Q: A leucine on one strand of the target, a WYL domain-containing protein from Bacillales, lies against hydrophobic side chains of a 91-residue minibinder.

The target's sequence is: MKRELIKICERQELAEMIYMRADGTLTKRRIQILAVCEDSFKAYCFFRRGNRTFTIDRVLSVQRVISRESWAI

The starting binder is: GLSAREVAEPLADHFLDLLKESKGKNVSKLIRKFLKRYRDVLKKGGISKKKLLRIGRIMLKRIKRKIKRSRKEIERFEKEFSSIAEKILSQ

Modelled complex:
Amino acid sequence: MKRELIKICERQELAEMIYMRADGTLTKRRIQILAVCEDSFKAYCFFRRGNRTFTIDRVLSVQRVISRESWAI
Amino acid sequence: GLSAREVAEPLADHFLDLLKESKGKNVSKLIRKFLKRYRDVLKKGGISKKKLLRIGRIMLKRIKRKIKRSRKEIERFEKEFSSIAEKILSQ
């Protein structure tokens, strides 16, 4: 997981993740990763419209967002 | 919360990205590592074994649909994935 987050961060790619909150709730988040640390990462969360720190061990899945506009280029 | 399908589809797509990056090498190790993490994250959230297995089955179905391989290769993958999933998700 950490390696995937680092790659997305280095490529400056928009991503979607399934993230488990501390209460066990699964959420879908669109993010821009800003920095990756040992056990956490900082990202802009489009849902919350702000920067947040996320725990890597709570990330269930992560994928790059494929833009519908990418077909034009 | 998210339904089993809403969890399984992004999981399957994430696995397919990892599989593509590996260029099909060490597939058994990839399956084990992915499913162990999936199990561990969801158990921390209190997800039942029954739901873990259901999500795993939906995930496998989506992976099979998206893999561009021969029928023999898909059958081999399905047997391997299912065997590993039974072992890991039953723990």
């Amino acid at each position: 997981m950490k390696r995937e987050l680092i790659k997305i961060c280095e490529r400056q790619e928009l991503a979607e993740m399934i993230y488990m909150r501390a209460d066990g709730t699964l959420t879908k988040r669109r993010i821009q990763i800003l920095a990756v640390c040992e056990d956490s990462f900082k990202a802009y969360c489009f849902f919350r419209r702000g920067n947040r720190t996320f725990t890597i061990d709570r990330v269930l899945s992560v994928q790059r967002v494929i833009s519908r506009e990418s077909w034009a280029i | 919360g998210l339904s089993a399908r809403e969890v399984a589809e992004p999981l399957a797509d994430h696995f397919l990205d990892l599989l593509k990056e590996s260029k099909g090498k060490n597939v058994s190790k990839l399956i084990r590592k992915f499913l162990k993490r999936y199990r561990d994250v969801l158990k921390k959230g209190g997800i039942s074994k029954k739901k873990l297995l259901r999500i795993g089955r939906i995930m496998l179905k989506r992976i099979k649909r998206k893999i561009k391989r021969s029928r023999k290769e898909i059958e081999r993958f399905e047997k391997e994935f299912s065997s590993i999933a039974e072992k890991i998700l039953s723990q």

How do they meet?

A: That leucine is the target's L60, touched by L11 on the binder's first helix and by V41 and L42 on its second. The site also includes the target's hydrophobic I18, M20 and L26 and its polar E4, S61 and Q63. All structures and binding effects here are computed, not measured.

Q: The binder's V41 rests against the target's M20 and L60. Does the binder bind better with V41I?

A: Yes, it is predicted to bind better, and this becomes the best design so far. I41 keeps the same partners, while the binder's H14 now packs against the target's E4. The extra carbon probably fills the hydrophobic space more fully.

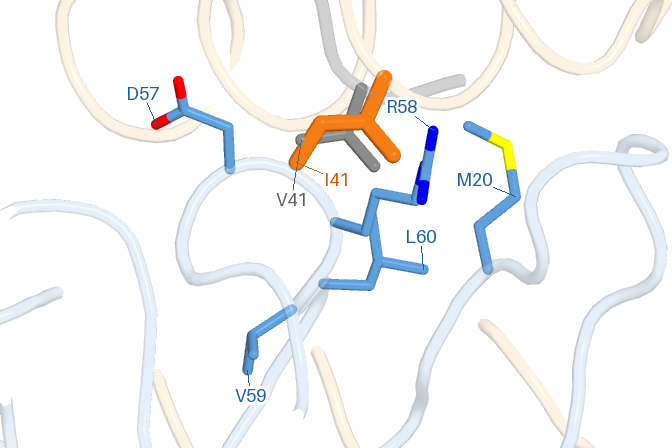
V41I, with the old side chain gray, the new one orange, and the target's M20, D57, R58, V59 and L60 blue. Dashes in these pictures mark polar contacts in a single prediction; some don't hold up in repeat predictions, and the text doesn't count them.

Q: On the binder's second helix, R37 touches the target's M1 and hydrogen-bonds to the backbone of I56 and V59. How would binding shift with R37I?

A: It would likely weaken sharply, so R37 stays. The variant cannot be placed reliably on the target. An isoleucine side chain donates no hydrogen bonds, which may explain the loss.

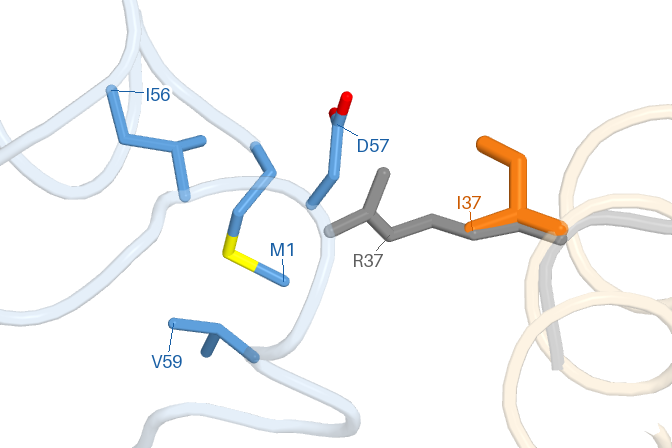
R37I laid onto the earlier design's pose, beside the target's M1, I56, D57 and V59.

Q: V7, on the binder's first helix, grazes the target's L26 and L60. Does V7F leave affinity intact?

A: No, predicted affinity drops steeply, and the swap is discarded. No dependable bound arrangement emerges. Perhaps the ring needs more room than this position offers.

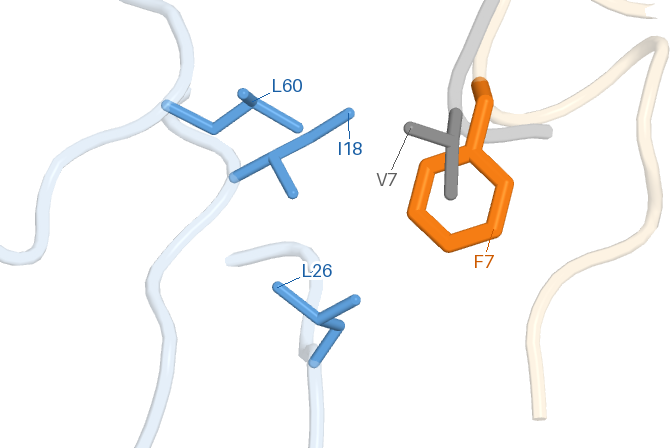
V7F with the target's I18, L26 and L60.

Q: The binder's I41 lies against the target's M20 and L60. How would I41K change engagement?

A: It greatly weakens modelled engagement, so isoleucine remains. K41 still touches L60 and forms a salt bridge with the target's D57, plus a hydrogen bond to its backbone. But M20 packing disappears, the binder's H14 and R37 lose their bonds to the target backbone at V62 and I56 respectively, and the binder's L18 leaves the target's E4. The charge pair apparently cannot repay those losses.

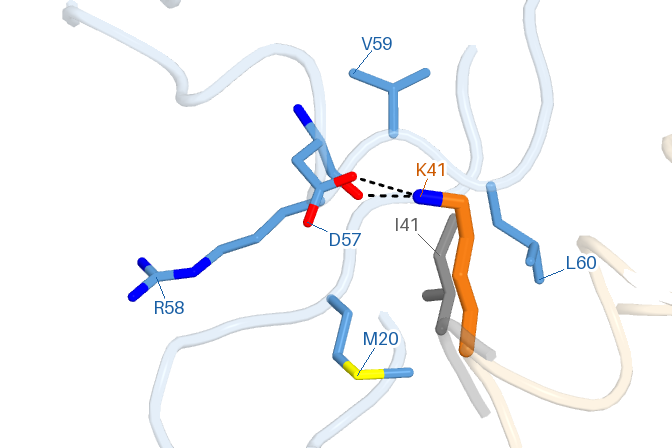
I41K with the target's M20, D57, R58, V59 and L60.

Q: F34, on the binder's second helix, has no lasting contact with the target. Any binding benefit from F34Y?

A: Yes, a predicted benefit, and it joins V41I in the best design so far. Y34 brushes the target's L60 and S61. The binder's L11 gains contact with S61, and its D13 makes a backbone hydrogen bond to the target's Q63. Meanwhile, the binder's L2 stops packing against the target's I18, as does H14 against M1 and E4. The added hydroxyl may suit the polar edge near S61 and subtly reseat the helices.

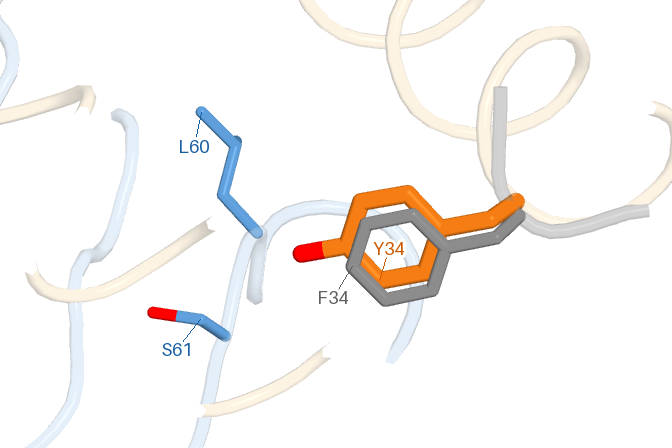
F34Y beside the target's L60 and S61.

Q: The binder's R37 still meets the target's M1 and the backbone of I56 and V59. Does R37A strengthen the binder's hold?

A: No, binding is expected to get much weaker, and arginine is kept. Where this variant would sit is uncertain. Alanine is presumably too short to reach M1, and its methyl group cannot replace the hydrogen bonds.

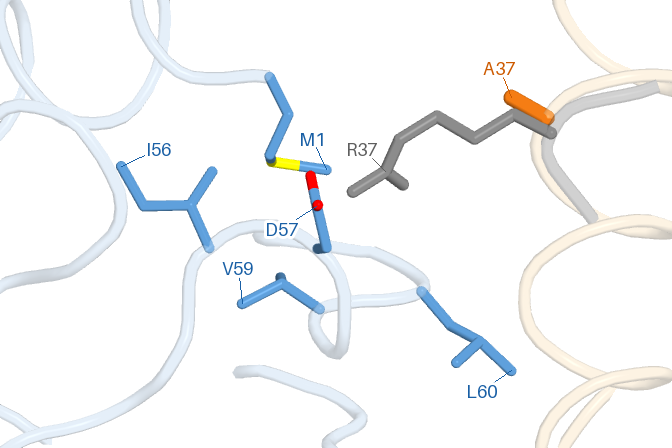
R37A with the target's M1, I56, D57, V59 and L60.

Q: The binder's L11 nestles against the target's I18, L60 and S61. Is binding better with L11F?

A: No, it is predicted to be far worse, so leucine stays. F11 touches the same residues, and the backbone hydrogen bond to the target's Q63 passes from the binder's D13 to H14. These contacts don't explain so large a loss, though the rigid ring may fit less comfortably.

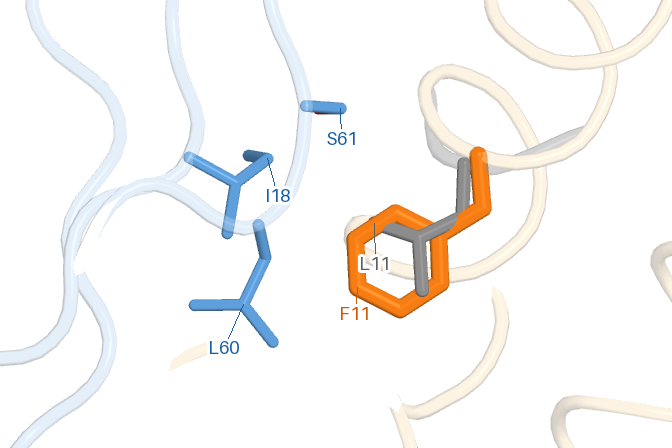
L11F with the target's I18, L60 and S61.

Q: D13, on the binder's first helix, hydrogen-bonds through its backbone to the target's Q63. How would binding shift with D13N?

A: It would probably not shift, the prediction says, and the swap is not carried forward. N13 makes the same bond. Because that bond uses the main chain, the side chain's charge seems to matter little.

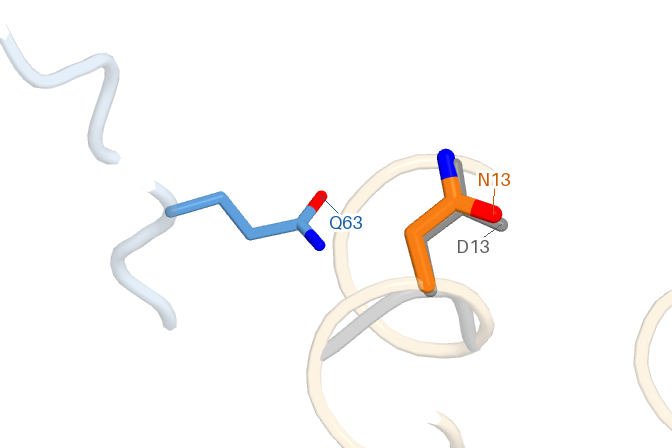
D13N beside the target's Q63.

Q: What about R37Q, at the binder arginine that contacts the target's M1, I56 and V59? Does it leave affinity intact?

A: No, computed affinity falls a long way, and R37 is retained. Q37 finds no stable partner on the target. The binder's L11 loses the target's S61, although H14 regains packing with E4. Glutamine can donate hydrogen bonds, so arginine's reach or positive charge probably matters too.

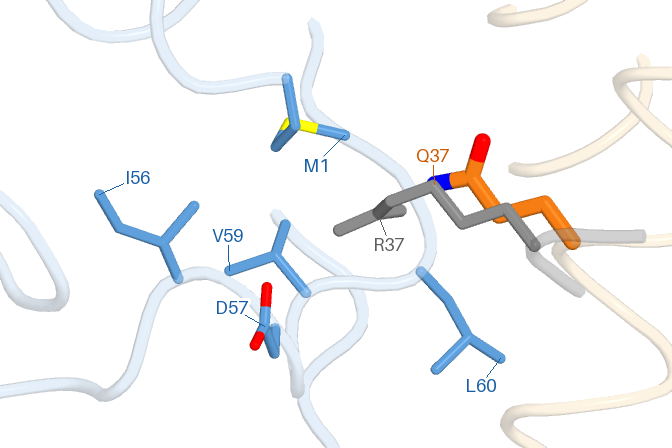
R37Q with the target's M1, I56, D57, V59 and L60.

Q: In the best design so far, V7 leans on the target's L26. How would V7Y change engagement?

A: It weakens predicted engagement severely, so valine stays. As with phenylalanine, there is no trustworthy placement on the target. Together, these designs suggest that an aromatic ring is too bulky here, with or without a hydroxyl.

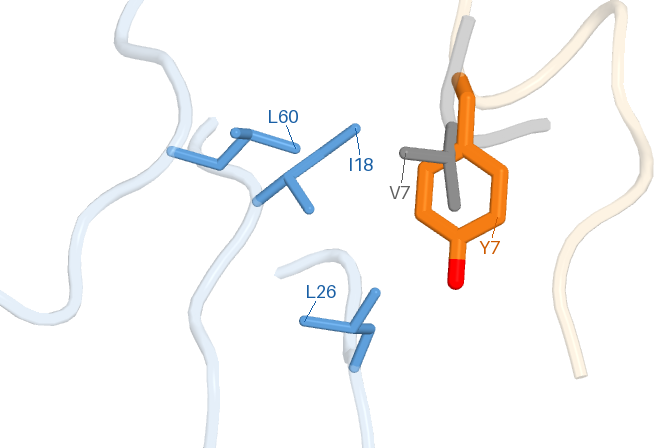
V7Y with the target's I18, L26 and L60.

Q: H14, on the binder's first helix, hydrogen-bonds to the target's E4 and touches S61 and Q63. Any benefit from H14W?

A: None. It's a predicted liability and is dropped. W14 lies against the target's M1, S61 and V62, without the E4 bond. The binder's E21 gains salt bridges to the target's R3 and K7, while L11 loses S61. Histidine's compact, polar fit appears to be worth more than the new contacts.

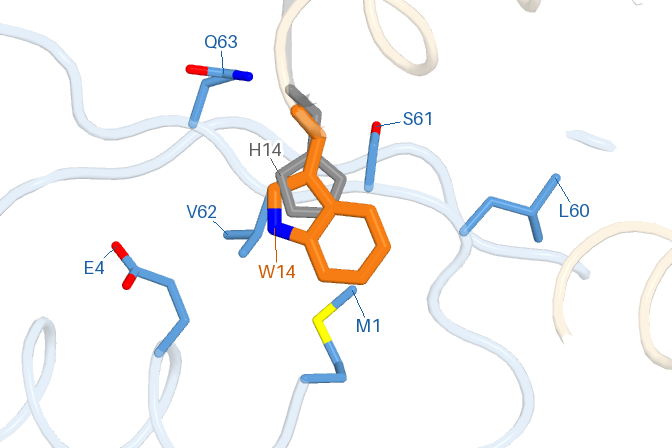
H14W with the target's M1, E4, L60, S61, V62 and Q63.

Q: R37Y puts a ring where the binder's arginine touches the target's M1 and bonds to I56 and V59. Does it strengthen the hold?

A: No, modelled binding gets far weaker, and the best design so far stands. Y37 touches the target's M1 and L60 and keeps the bond to V59's backbone, but not to I56's. Partial imitation seems insufficient, perhaps because arginine's charged, branched tip can engage both backbone sites together.

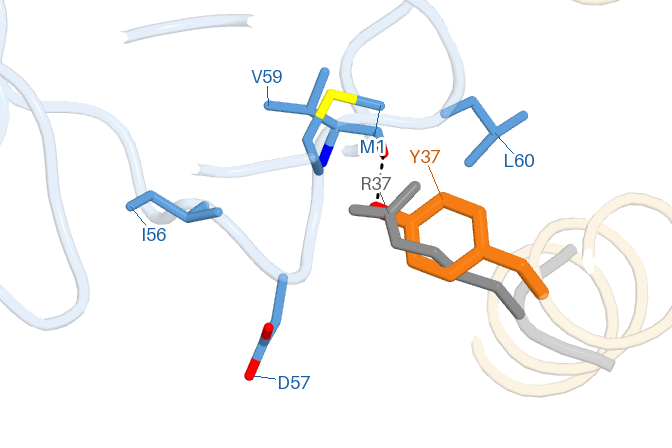
R37Y with the target's M1, I56, D57, V59 and L60.

Q: E6, on the binder's first helix, only skims the target's I18. Does the binder bind better with E6Y?

A: No, the prediction is worse, so E6 remains. Y6 makes no persistent target contact. The binder's H14 gains packing with the target's E4, and L11 loses it with S61. That suggests a small repositioning, but the contacts give no clear cause.

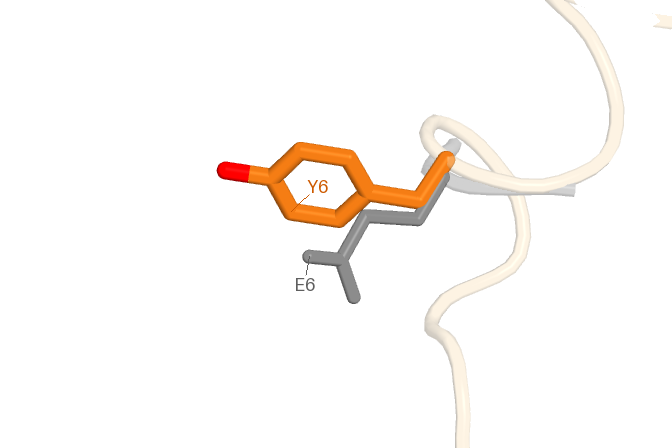
E6Y, with no target residue close enough to be drawn.

Q: Y38, on the binder's second helix, has no consistent partner on the target. How would binding shift with Y38M?

A: It is expected to strengthen, and Y38M joins V41I+F34Y in the best design so far. M38 lightly touches the target's L60, and the binder's L2 returns to the target's I18. A slimmer, flexible side chain may let its neighbors settle better, since the direct contact is slight.

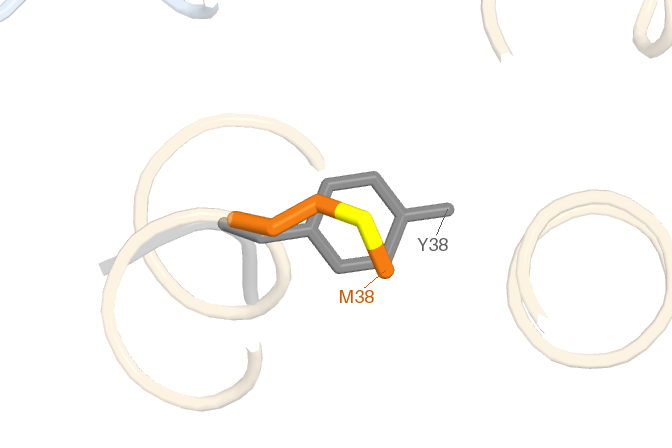
Y38M, with no target residue close enough to be drawn.

Q: G24 sits in a binder loop, with no sustained target contact. Does G24F leave affinity intact?

A: Yes, predicted affinity is about the same, and glycine is kept. F24 doesn't engage the target either, so the ring presumably has nothing to add.

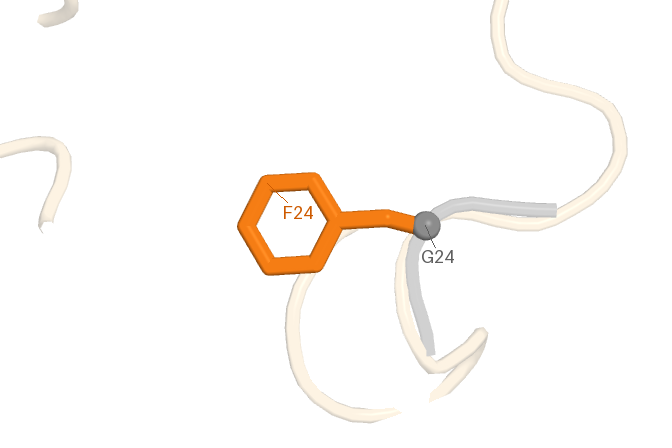
G24F in the binder, with no target residue close enough to be drawn.

Q: The binder's loop residue I47 just reaches the target's L26. How would I47V change engagement?

A: It leaves computed engagement essentially unchanged, and I47 stays. V47 makes the same glancing contact, probably too marginal for a missing carbon to matter.

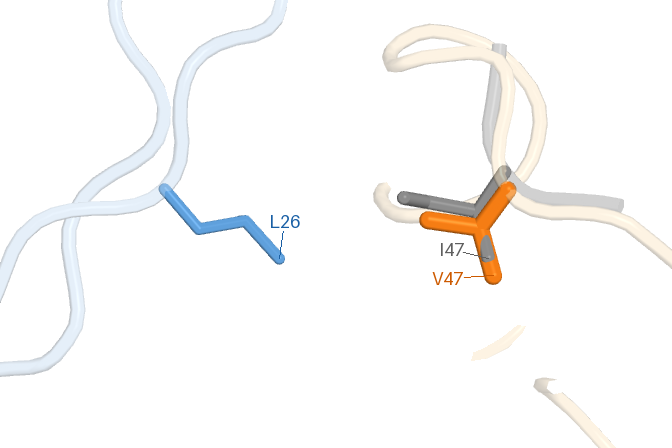
I47V beside the target's L26.

Q: Which design comes out best overall?

A: F34Y+Y38M+V41I, which is predicted to bind far better than the starting binder and has a confidently modelled interface.

Its sequence is: GLSAREVAEPLADHFLDLLKESKGKNVSKLIRKYLKRMRDILKKGGISKKKLLRIGRIMLKRIKRKIKRSRKEIERFEKEFSSIAEKILSQ

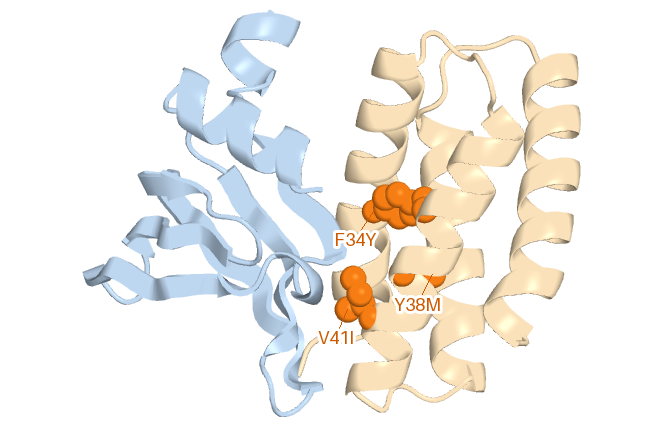
The whole final complex, with the target pale blue, the binder pale orange, and the side chains changed by F34Y+Y38M+V41I as orange spheres.

Q: So what does this target want from a binder?

A: The predictions favor aliphatic side chains over the target's I18, M20, L26 and L60, supplied by the binder's L2, P10, L11, I41 and L42. At binder position 41, isoleucine beats valine and far outdoes lysine, despite lysine's salt bridge. At the fringe near the target's L60, tyrosine is preferred at binder position 34 and methionine at 38.

They also favor specific polar contacts: the binder's R37 bonding to the target backbone at I56 and V59, and its H14 bonding to the target's E4. The binder's D13 backbone and D17 bond to the target's Q63, though no swap tests D17.

They argue against replacing the binder's R37, where isoleucine, alanine, glutamine and tyrosine all cost heavily, and against the bulky rings tried at positions 6, 7, 11 and 14 of its first helix. The binder swaps D13N, G24F and I47V are predicted to make little difference.